# Mutating an antibody Fv against archaeal ribosomal protein uL29

The target is the archaeal large ribosomal subunit protein uL29: MAILRSDEIQGMDDSEMDERLTQLRKELMKINGVLASGGIPEDVGKAREIKRTIARIKTIKTQKTRGMGSKAQIKGKGEVSKKR

The starting Fv, numbered sequentially along each chain: VH: DVQLQESGPSLVKPSQTLSLTCSVTGDSITNHRLSWIRKFPGNRLEYMGYVNIKGNTYYNPSLKSRISITRDTSKNQYYLDLNSVTTEDTATYYCANLLKPYWGQGTLVTVSA VL: DIVLTQSPATLSVTPGNSVSLSCRASQSEFLFLHWYQQKSHESPRLLIKYTDTLESGIPSRFSGSGSGTDFTLSINSVETEDFGMYFCQQGNGPQATFGGGTKLEIK

A model of the two together, with the target as the first chain:
């Protein structure tokens, strides 16, 4: 089952999408920690659905950014937060 | 600073429609989602539903046949309509954005004959 | 619907002591659990989001923990302004639910 549907994500602003990504990555790290310590994850399907949901959010974020893309900036250099 | 304020009648008769307004200042409602939450006597809270930044609505299934949430972007207001009320709908009604968060002050609505 | 059961219903504490408030969920998958405080005649105030993330402006004596179905709000060295109702809440869609609340009162 989908954790978040595409239409739900489409109605989110950037800050809500970023918070959801943070929480989903945190959940995924817990599952990966069980695997790294030699355990068996409770539900392999959960990790798969988390990964799918992360990908869905990233795709929609990109679609919304492309809708504003006429003022595109150099990745990692066009804003206050440059990191290279 | 975004501020939310509920307004509407404090008394509604059974079988009528409860209608409330949430007025927003400080930003356009097109940038925010808005939820309606109510608190019953005895401190039980119920999530009623929300409208997202695109204007799509999502309702608690227990209220689905009776609830309508709408907005008017030109007035920067949201609206709650709850049809066919009974005394069990007596509660304090809040408009809120749980994610930011912002809450209105709440408005008590009493349903009484 | 996910039912959130809070215990105890009332917790009496002397200021300076520490307390823990319990929230148990009827289901465990992908819960986004949050904690609110509500004082008399005030709107709810977010304390903890996503189980353990302290909201900006909230004193560090508040903390959250938990996993699966069992979640805890901890208050280290309770202060007089901390008395009031505490609610756990899950979800942010139309199936969102609140716990029944714990009243924190002076002993």
């Amino acid at each position: 089952m989908a954790i978040l549907r595409s239409d739900e994500i489409q109605g989110m602003d950037d800050s809500e999408m970023d918070e959801r990504l943070t929480q989903l990555r945190k959940e995924l790290m817990k599952i990966n920690g069980v695997l790294a310590s030699g355990g068996i994850p409770e539900d392999v399907g959960k990790a798969r659905e988390i990964k799918r949901t992360i990908a869905r959010i990233k795709t929609i974020k990109t679609q919304k950014t492309r809708g504003m893309g006429s003022k595109a900036q150099i990745k990692g250099k066009g804003e206050v937060s440059k990191k290279r | 600073d975004v501020q939310l304020q509920e307004s509407g009648p404090s008394l509604v008769k059974p079988s009528q429609t409860l209608s409330l307004t949430c007025s927003v200042t400080g930003d356009s409602i097109t940038n925010h989602r808005l939820s309606w939450i109510r608190k019953f006597p005895g401190n039980r809270l119920e999530y009623m539903g929300y409208v997202n930044i695109k204007g799509n609505t999502y309702y608690n299934p227990s209220l689905k046949s009776r609830i309508s949430i709408t907005r008017d972007t030109s007035k920067n207001q949201y609206y709650l309509d709850l049809n066919s009320v009974t005394t069990e709908d007596t509660a304090t009604y809040y408009c809120a954005n749980l994610l930011k968060p912002y809450w209105g002050q709440g408005t008590l609505v009493t349903v009484s004959a | 619907d996910i039912v959130l059961t809070q215990s105890p219903a009332t917790l009496s504490v002397t200021p300076g002591n520490s307390v823990s408030l319990s929230c148990r969920a009827s289901q465990s998958e992908f819960l986004f659990l949050h904690w609110y405080q509500q004082k008399s005649h005030e709107s709810p105030r977010l304390l903890i989001k996503y189980t353990d993330t302290l909201e900006s402006g909230i004193p560090s004596r508040f903390s959250g923990s938990g996993s699966g179905t069992d979640f805890t709000l901890s208050i280290n060295s309770v202060e007089t302004e901390d008395f009031g109702m505490y609610f756990c809440q899950q979800g942010n869609g139309p199936q969102a639910t609140f716990g029944g609340g714990t009243k924190l009162e002076i002993k």

Every structure and outcome here is computed, and none rests on a binding measurement.

## Candidate 1

In the computational screen, heavy Asn56Ile + heavy Tyr58Gly + light Phe30Leu is predicted to leave binding about unchanged. Neither heavy position holds the target steadily beforehand, and afterward Ile56 merely grazes target Asp7. Light Phe30 brushes target Glu27 and Lys46, which Leu30 does not.

As the pose shifts, light Phe32 gains target Arg20 and heavy Leu99 loses target Glu16. These small exchanges probably cancel, and the starting design remains the baseline.

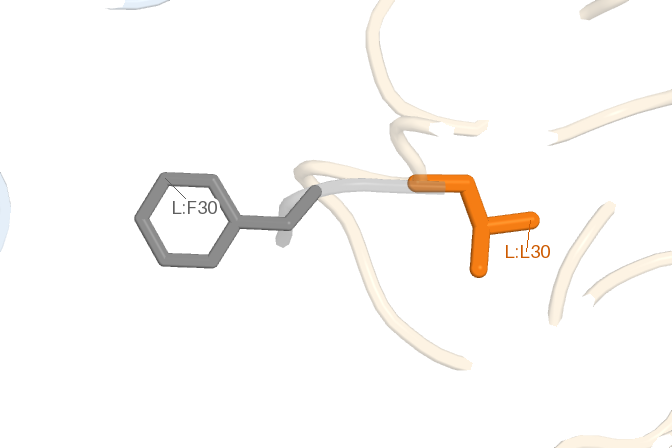
Light Phe30Leu, with the old side chain gray and the new one orange; target residues, blue in the close-ups, are too distant to appear here. Dashes in these pictures mark polar contacts in a single prediction; some don't hold up in repeat predictions, and the text doesn't count them.

## Candidate 2

With light Gly93Ile in place, the target is predicted to be engaged far better than by the baseline. Glycine at this CDR-L3 position has no side chain and no lasting contact, whereas isoleucine packs against target Leu4, Glu8 and Met12. The pose adjusts, bringing light Phe32 onto target Leu24 and taking heavy Leu99 off target Glu16.

Covering an unused, partly hydrophobic patch is the likely source of the gain. This candidate becomes the baseline.

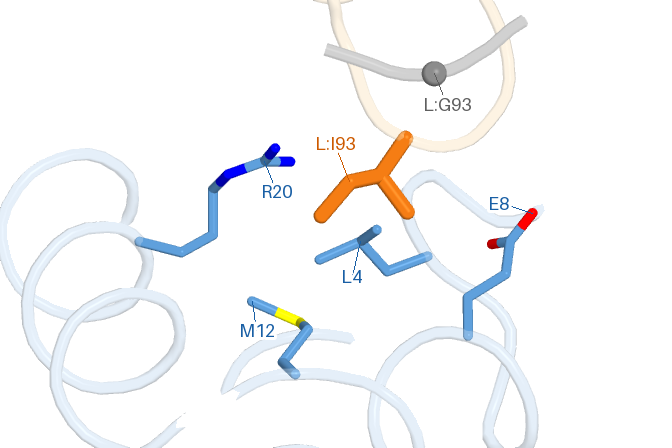
Light Gly93Ile beside target Leu4, Glu8, Met12 and Arg20.

## Candidate 3

The model indicates that heavy Ile53Phe + light Ser28Thr + light Phe30Val leaves the interface about as strong. Heavy Ile53 lies against target Gly11, Met12 and Asp13 and forms a backbone hydrogen bond with Gly11; Phe53 keeps only packing, on Gln10 and Gly11. Light Val30 gives up the phenylalanine's contacts with target Ile3, Lys46 and Glu49, and light position 28 stays uninvolved.

In the shifted pose, heavy Lys54 hydrogen-bonds to target Gln10 and light Glu29 pairs with target Lys46. These may offset the losses, although heavy Arg33 also nears the like-charged target Arg20. The baseline stands.

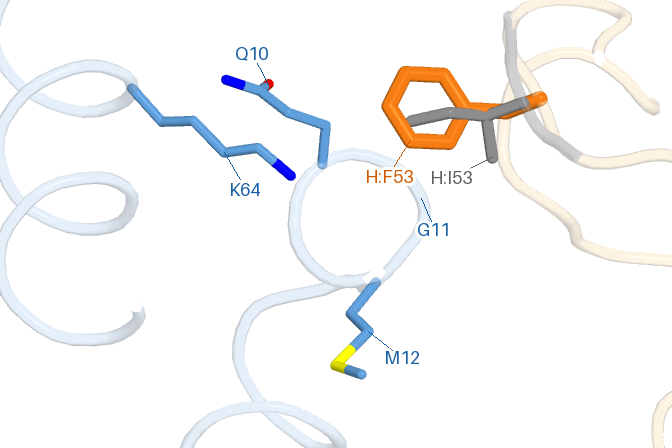
Heavy Ile53Phe near target Gln10, Gly11 and Met12, with the old binder laid onto the new pose.

## Candidate 4

The light Pro94Phe variant is expected to bind much less strongly. Both residues pack on target Glu8, so the local contact does not explain the drop. Elsewhere, heavy Asn52 loses target Gly11 and heavy Ile53 loses target Met12, while heavy Lys54 gains a hydrogen bond to target Gln10. Proline restricts the backbone and may hold CDR-L3 in a shape that lets both chains sit well. It is retained.

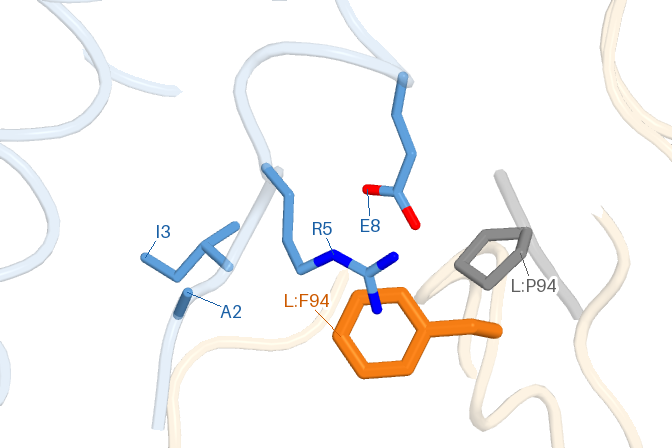
Light Pro94Phe with target Ala2, Ile3, Arg5 and Glu8.

## Candidate 5

Heavy Ile53Pro + light Phe30Gln + light Ile93Asp is predicted to weaken binding greatly. No reliable pose emerges, so only the old contacts can guide interpretation.

Proline could distort the heavy-chain backbone that bonds to target Gly11. Light Gln30 removes a ring from target Ile3 and Lys46, and light Asp93 would put a negative charge beside target Glu8. Any of these could contribute, and none is kept.

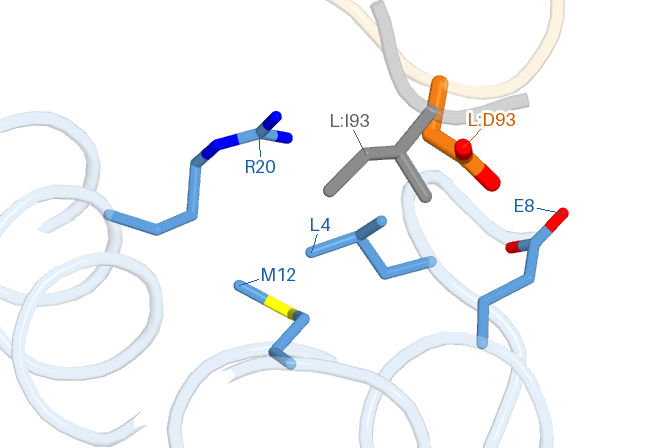
Light Ile93Asp laid onto the baseline pose, near target Leu4, Glu8, Met12 and Arg20.

## Candidate 6

With heavy Arg33His + heavy Lys100Glu + light Ile93Asn in place, modelled engagement is far worse, again without a trustworthy pose. In the baseline, heavy Arg33 forms a salt bridge with target Glu16 and bonds to the backbone of target Gly11, while heavy Lys100 pairs with target Asp13.

Histidine is shorter than arginine and mostly neutral, and glutamate reverses the lysine's charge, so both probably suit this acidic stretch poorly. Light Asn93 also replaces a hydrophobic side chain. The effects cannot be separated, and the baseline is unchanged.

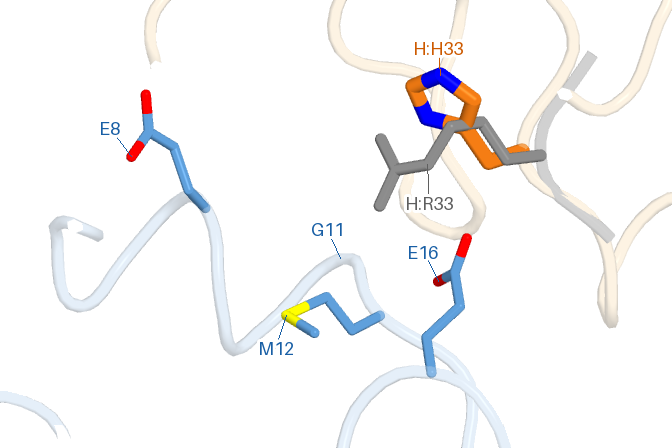
Heavy Arg33His laid onto the baseline pose, near target Glu8, Gly11, Met12 and Glu16.

## Candidate 7

According to the model, light Tyr50Glu weakens the interface. The CDR-L2 tyrosine rests against Glu19 and Gln23 on a target helix. Glutamate instead forms a salt bridge with target Lys26, in a different pose. The new ion pair apparently does not repay the loss of the ring's broad surface, and tyrosine stays.

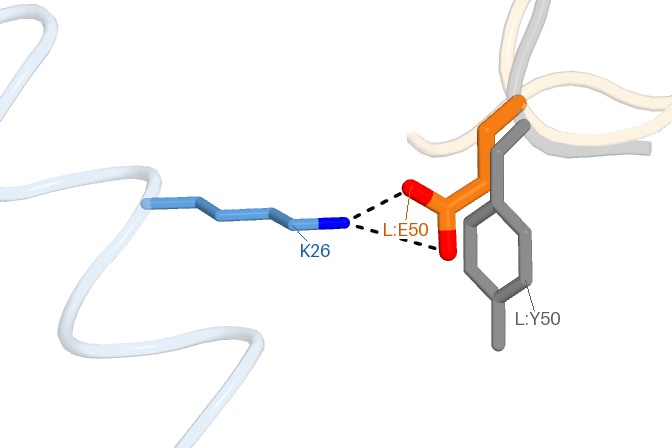
Light Tyr50Glu and target Lys26, with the old binder laid onto the new pose.

## Candidate 8

The light Phe32Tyr variant is expected to bind less strongly. In CDR-L1, Phe32 packs against target Arg20, Gln23 and Leu24, but tyrosine only skims Gln23. The added hydroxyl needs room and a hydrogen-bond partner, and this site may offer neither. Phenylalanine is kept.

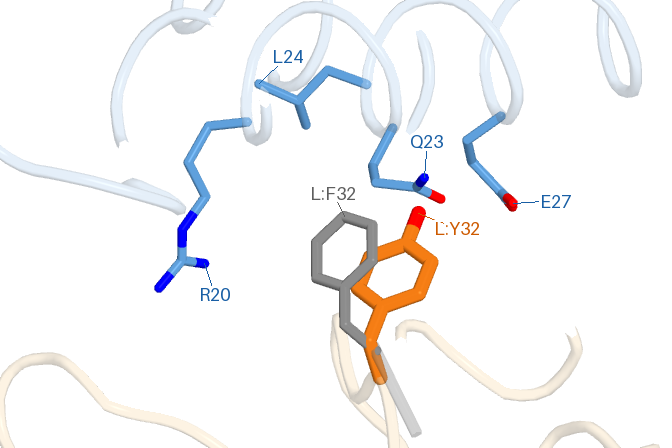
Light Phe32Tyr beside target Arg20, Gln23, Leu24 and Glu27.

## Candidate 9

In the screen, light Tyr50Lys is predicted to weaken binding sharply. Lysine hardly reaches target Glu19 and loses target Gln23. As the pose moves, the salt bridges from light Lys49 to target Glu19 and from light Asp52 to target Lys26 break, and light Phe32 leaves target Leu24.

New contacts from heavy Leu99 to target Glu16 and light Glu29 to target Lys46 evidently fall short. Since either charge fares poorly at light position 50, the ring's packing is probably what matters. The baseline is retained.

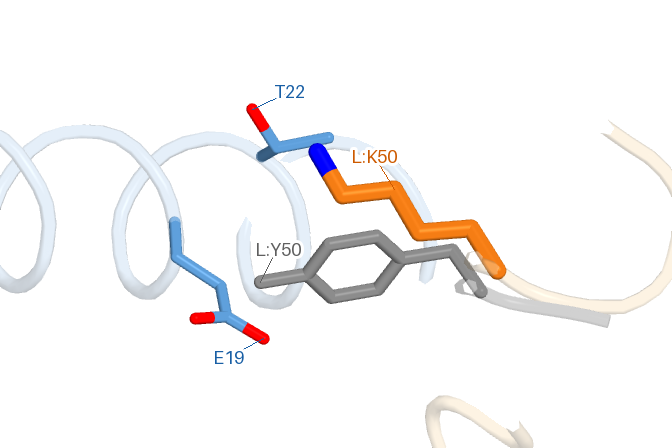
Light Tyr50Lys near target Glu19 and Thr22, with the old binder laid onto the new pose.

## Candidate 10

With heavy Asn52Ala + heavy Asn97Gly + light Phe32Leu in place, the target is predicted to be engaged far worse. The model settles on no dependable pose.

All three side chains shrink. Heavy Asn52 normally lies against target Gly11, heavy Asn97 grazes target Glu16, and light Phe32 covers target Arg20, Gln23 and Leu24. Losing the ring is a plausible cause, but the heavy mutations could also unsettle their loops. All are discarded.

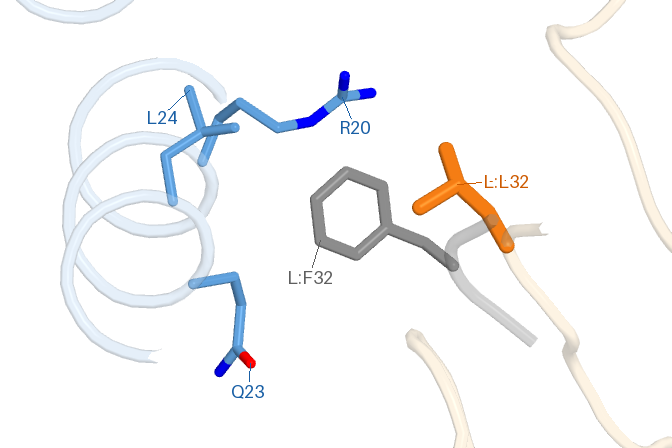
Light Phe32Leu laid onto the baseline pose, near target Arg20, Gln23 and Leu24.

## Candidate 11

The model indicates that light Gly91Asp strengthens the interface. This CDR-L3 glycine has no steady partner, whereas aspartate forms a salt bridge and a backbone hydrogen bond with target Arg20. Light Ile93 now packs on that arginine too.

Heavy Arg33 ends up close to target Arg20, but the added negative charge plausibly outweighs that repulsion, and it displaces no existing side-chain contact. Asp91 joins the baseline.

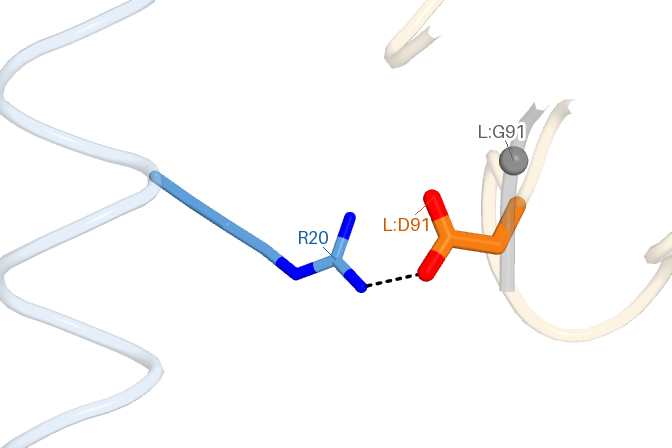
Light Gly91Asp and target Arg20.

## Candidate 12

The light Leu31Ser variant is expected to bind about as strongly. Neither side chain holds the target, although the position lies between two contacting phenylalanines. Heavy Lys54 picks up packing on target Gly11 without evident benefit, and the mutation is not carried forward.

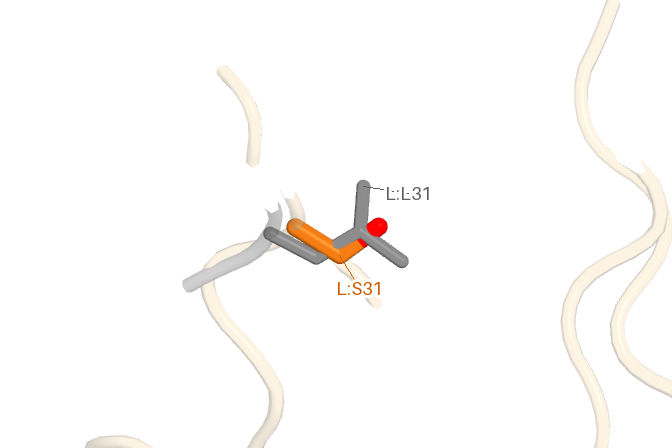
Light Leu31Ser, with the old binder laid onto the new pose and no target residue close enough to draw.

## Candidate 13

Heavy Tyr50Asp + heavy Asn52Asp + light Ile93Ser is predicted to strengthen binding. Heavy position 50 loses its hydrogen bond to target Glu8, while heavy Asp52 packs on target Gly11 as asparagine does. Light Ile93, by now resting on target Glu8 and Arg20, gives way to a serine that hydrogen-bonds to Glu8, packs on Leu4 and bonds backbone to backbone with Ile3.

Heavy Ile53 regains its backbone bond to target Gly11, and heavy Tyr58 bonds to the side chain and backbone of target Asp7. Heavy Arg33 moves clear of target Arg20. Light Asp91 loses its backbone bond to that arginine, and light Pro94 leaves target Glu8.

A closer hydrogen-bonded fit along the target's N-terminal segment probably explains the gain, though no single mutation can be credited. All three enter the baseline.

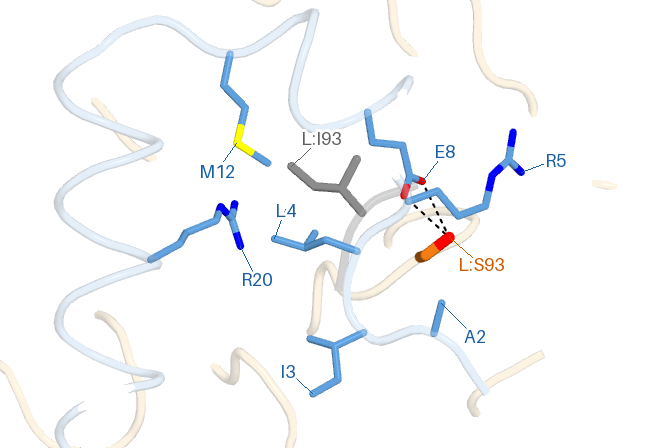
Light Ile93Ser among target Ile3, Leu4, Glu8, Met12 and Arg20.

## Candidate 14

With light Asn92Leu in place, modelled engagement is worse than the baseline's. Leucine packs on target Ile3, which asparagine only grazes. However, neighboring light Ser93 loses its backbone bond to Ile3, heavy Tyr58 loses its bond to the backbone of target Asp7, and light Phe30 leaves target Gln23. The local packing seems to cost more than it brings, so Asn92 stays.

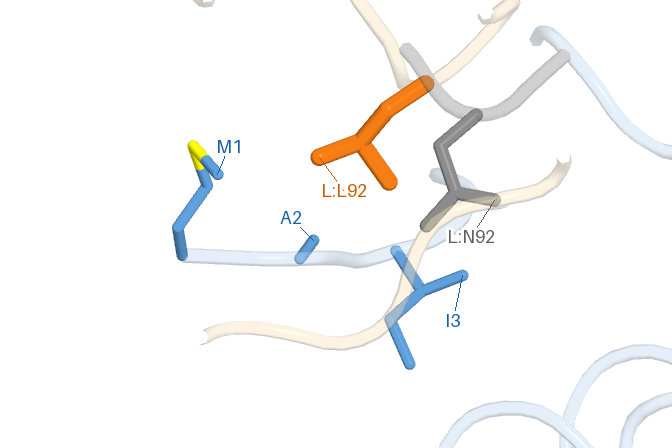
Light Asn92Leu beside target Met1, Ala2 and Ile3.

## Candidate 15

According to the model, heavy Lys54Arg + heavy Leu99Phe + light Ser93Ile weakens the interface. Heavy Arg54 adds target Gly11 and Gln73 to the lysine's contact with Gln10. Heavy Phe99 packs on target Ser15, Glu16 and Glu19, where leucine only brushes Arg20.

Light Ile93, however, trades the serine's hydrogen bonds for glancing contact with target Ile3 and Glu8. Light Phe30 also loses target Gln23, and light Tyr50 loses target Arg20. The extra bulk apparently fails to compensate, though the cause is not isolated. The baseline holds.

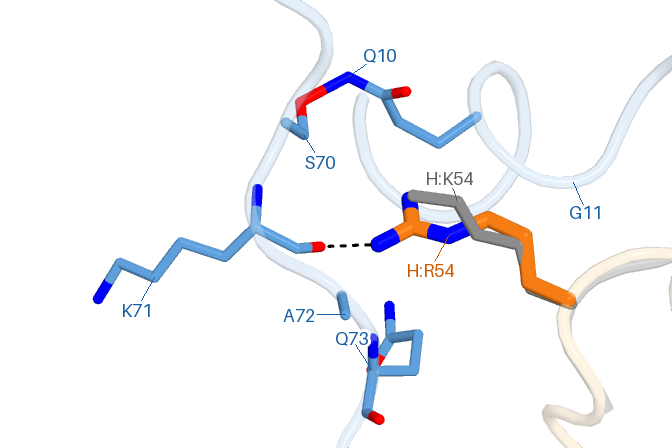
Heavy Lys54Arg near target Gln10, Gly11 and Gln73, with the old binder laid onto the new pose.

## Candidate 16

The light Ser93Met variant is expected to bind less strongly. Methionine packs on target Leu4 and Glu8 but makes neither of the serine's hydrogen bonds, and heavy Tyr58 loses the backbone of target Asp7.

Hydrophobic bulk improves on glycine in candidate 2, but in the present setting a small hydroxyl side chain seems to fit better. Serine is retained.

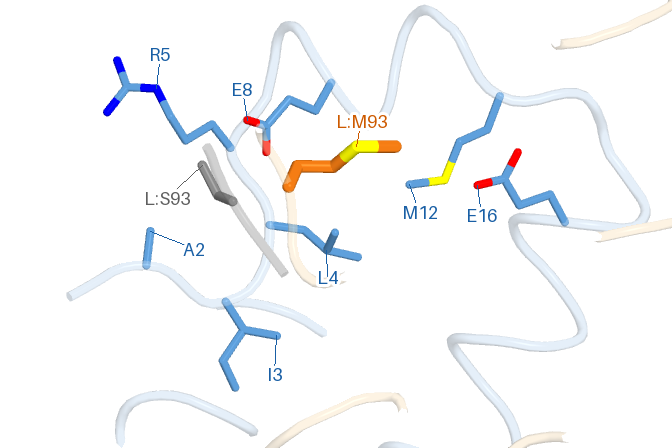
Light Ser93Met among target Ile3, Leu4, Glu8 and Met12.

## Candidate 17

In the screen, heavy Arg33Lys + light Phe30Tyr + light Phe32Tyr is predicted to weaken binding greatly. Heavy Lys33 keeps the charge but, being shorter, may fall short of target Glu16, and the salt bridge disappears.

Light Phe30 spans target Ile3, Gln23, Leu24, Glu27, Lys46 and Ile50, of which tyrosine keeps Ile3 and Lys46. Light Phe32's packing on target Ile3, Leu4, Arg20, Gln23 and Leu24 fades to marginal contact, echoing candidate 8. The pose shifts, and heavy Tyr58 lets go of target Asp7 and Glu8. None of the mutations is kept.

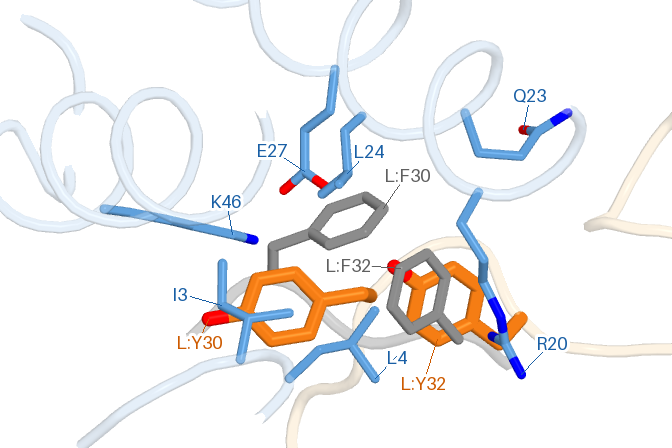
Light Phe30Tyr + Phe32Tyr with target Ile3, Leu4, Arg20, Gln23, Leu24, Glu27 and Lys46.

## Candidate 18

With heavy Asn31Tyr + heavy Tyr58Asp + light Phe32Trp in place, the target is predicted to be engaged less well. Heavy position 31 only grazes target Asp13 either way. Heavy Asp58 loses the tyrosine's hold on target Asp7 and Glu8, where a short acidic side chain is probably unwelcome.

Light Trp32 keeps most of the phenylalanine's packing but not target Gln23. Light Phe30 loses target Gln23 and Glu27, and light Ser93 loses its backbone bond to target Ile3, perhaps through crowding. The baseline stands.

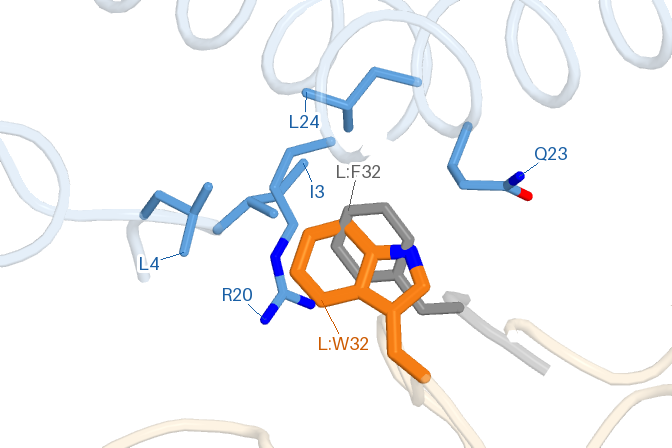
Light Phe32Trp beside target Ile3, Leu4, Arg20, Gln23 and Leu24.

## The resulting design

Candidate 13 is the best overall. It carries heavy Tyr50Asp + heavy Asn52Asp + light Gly91Asp + light Gly93Ser, has a confidently modelled interface, and is predicted to bind far better than the starting Fv.

Its sequence: VH: DVQLQESGPSLVKPSQTLSLTCSVTGDSITNHRLSWIRKFPGNRLEYMGDVDIKGNTYYNPSLKSRISITRDTSKNQYYLDLNSVTTEDTATYYCANLLKPYWGQGTLVTVSA VL: DIVLTQSPATLSVTPGNSVSLSCRASQSEFLFLHWYQQKSHESPRLLIKYTDTLESGIPSRFSGSGSGTDFTLSINSVETEDFGMYFCQQDNSPQATFGGGTKLEIK

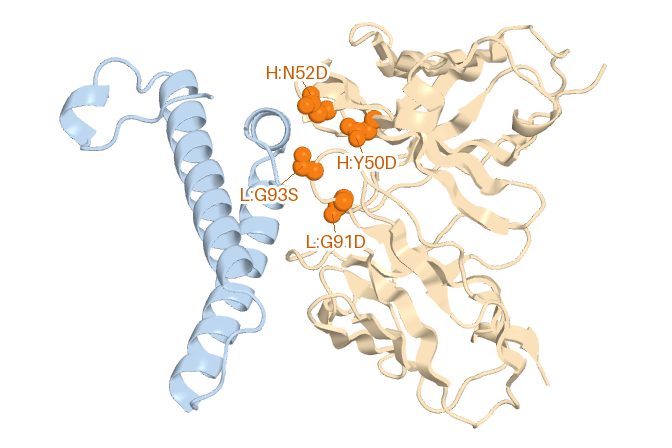
The final complex, with the target pale blue, the binder pale orange and the side chains that differ from the start shown as orange spheres.

## What the predictions favor

Against the target's helical face, the predictions favor aromatic packing: light Phe32 on Ile3, Leu4, Arg20, Gln23 and Leu24, and light Tyr50 along Glu19, Arg20 and Gln23. Light Phe30 extends this surface, but the case for it is weaker because earlier combinations tolerate its replacement.

Around that packing, they favor complementary charges. Heavy Arg33, heavy Lys100 and light Lys49 meet target Glu16, Asp13 and Glu19, while light Asp91 and light Asp52 meet target Arg20 and Lys26. Of these, only Asp91 is tested alone.

Along the target's N-terminal segment, they favor hydrogen bonds: a small light Ser93 at Ile3 and Glu8, heavy Tyr58 at Asp7, and the heavy Ile53 backbone at Gly11, with light Pro94 probably supporting the fit.

They disfavor a charge in place of light Tyr50, a hydroxyl on light Phe32, and added bulk at light positions 92 to 94 once the surrounding contacts are established. A new contact is unlikely to help if it pulls its neighbors off the target.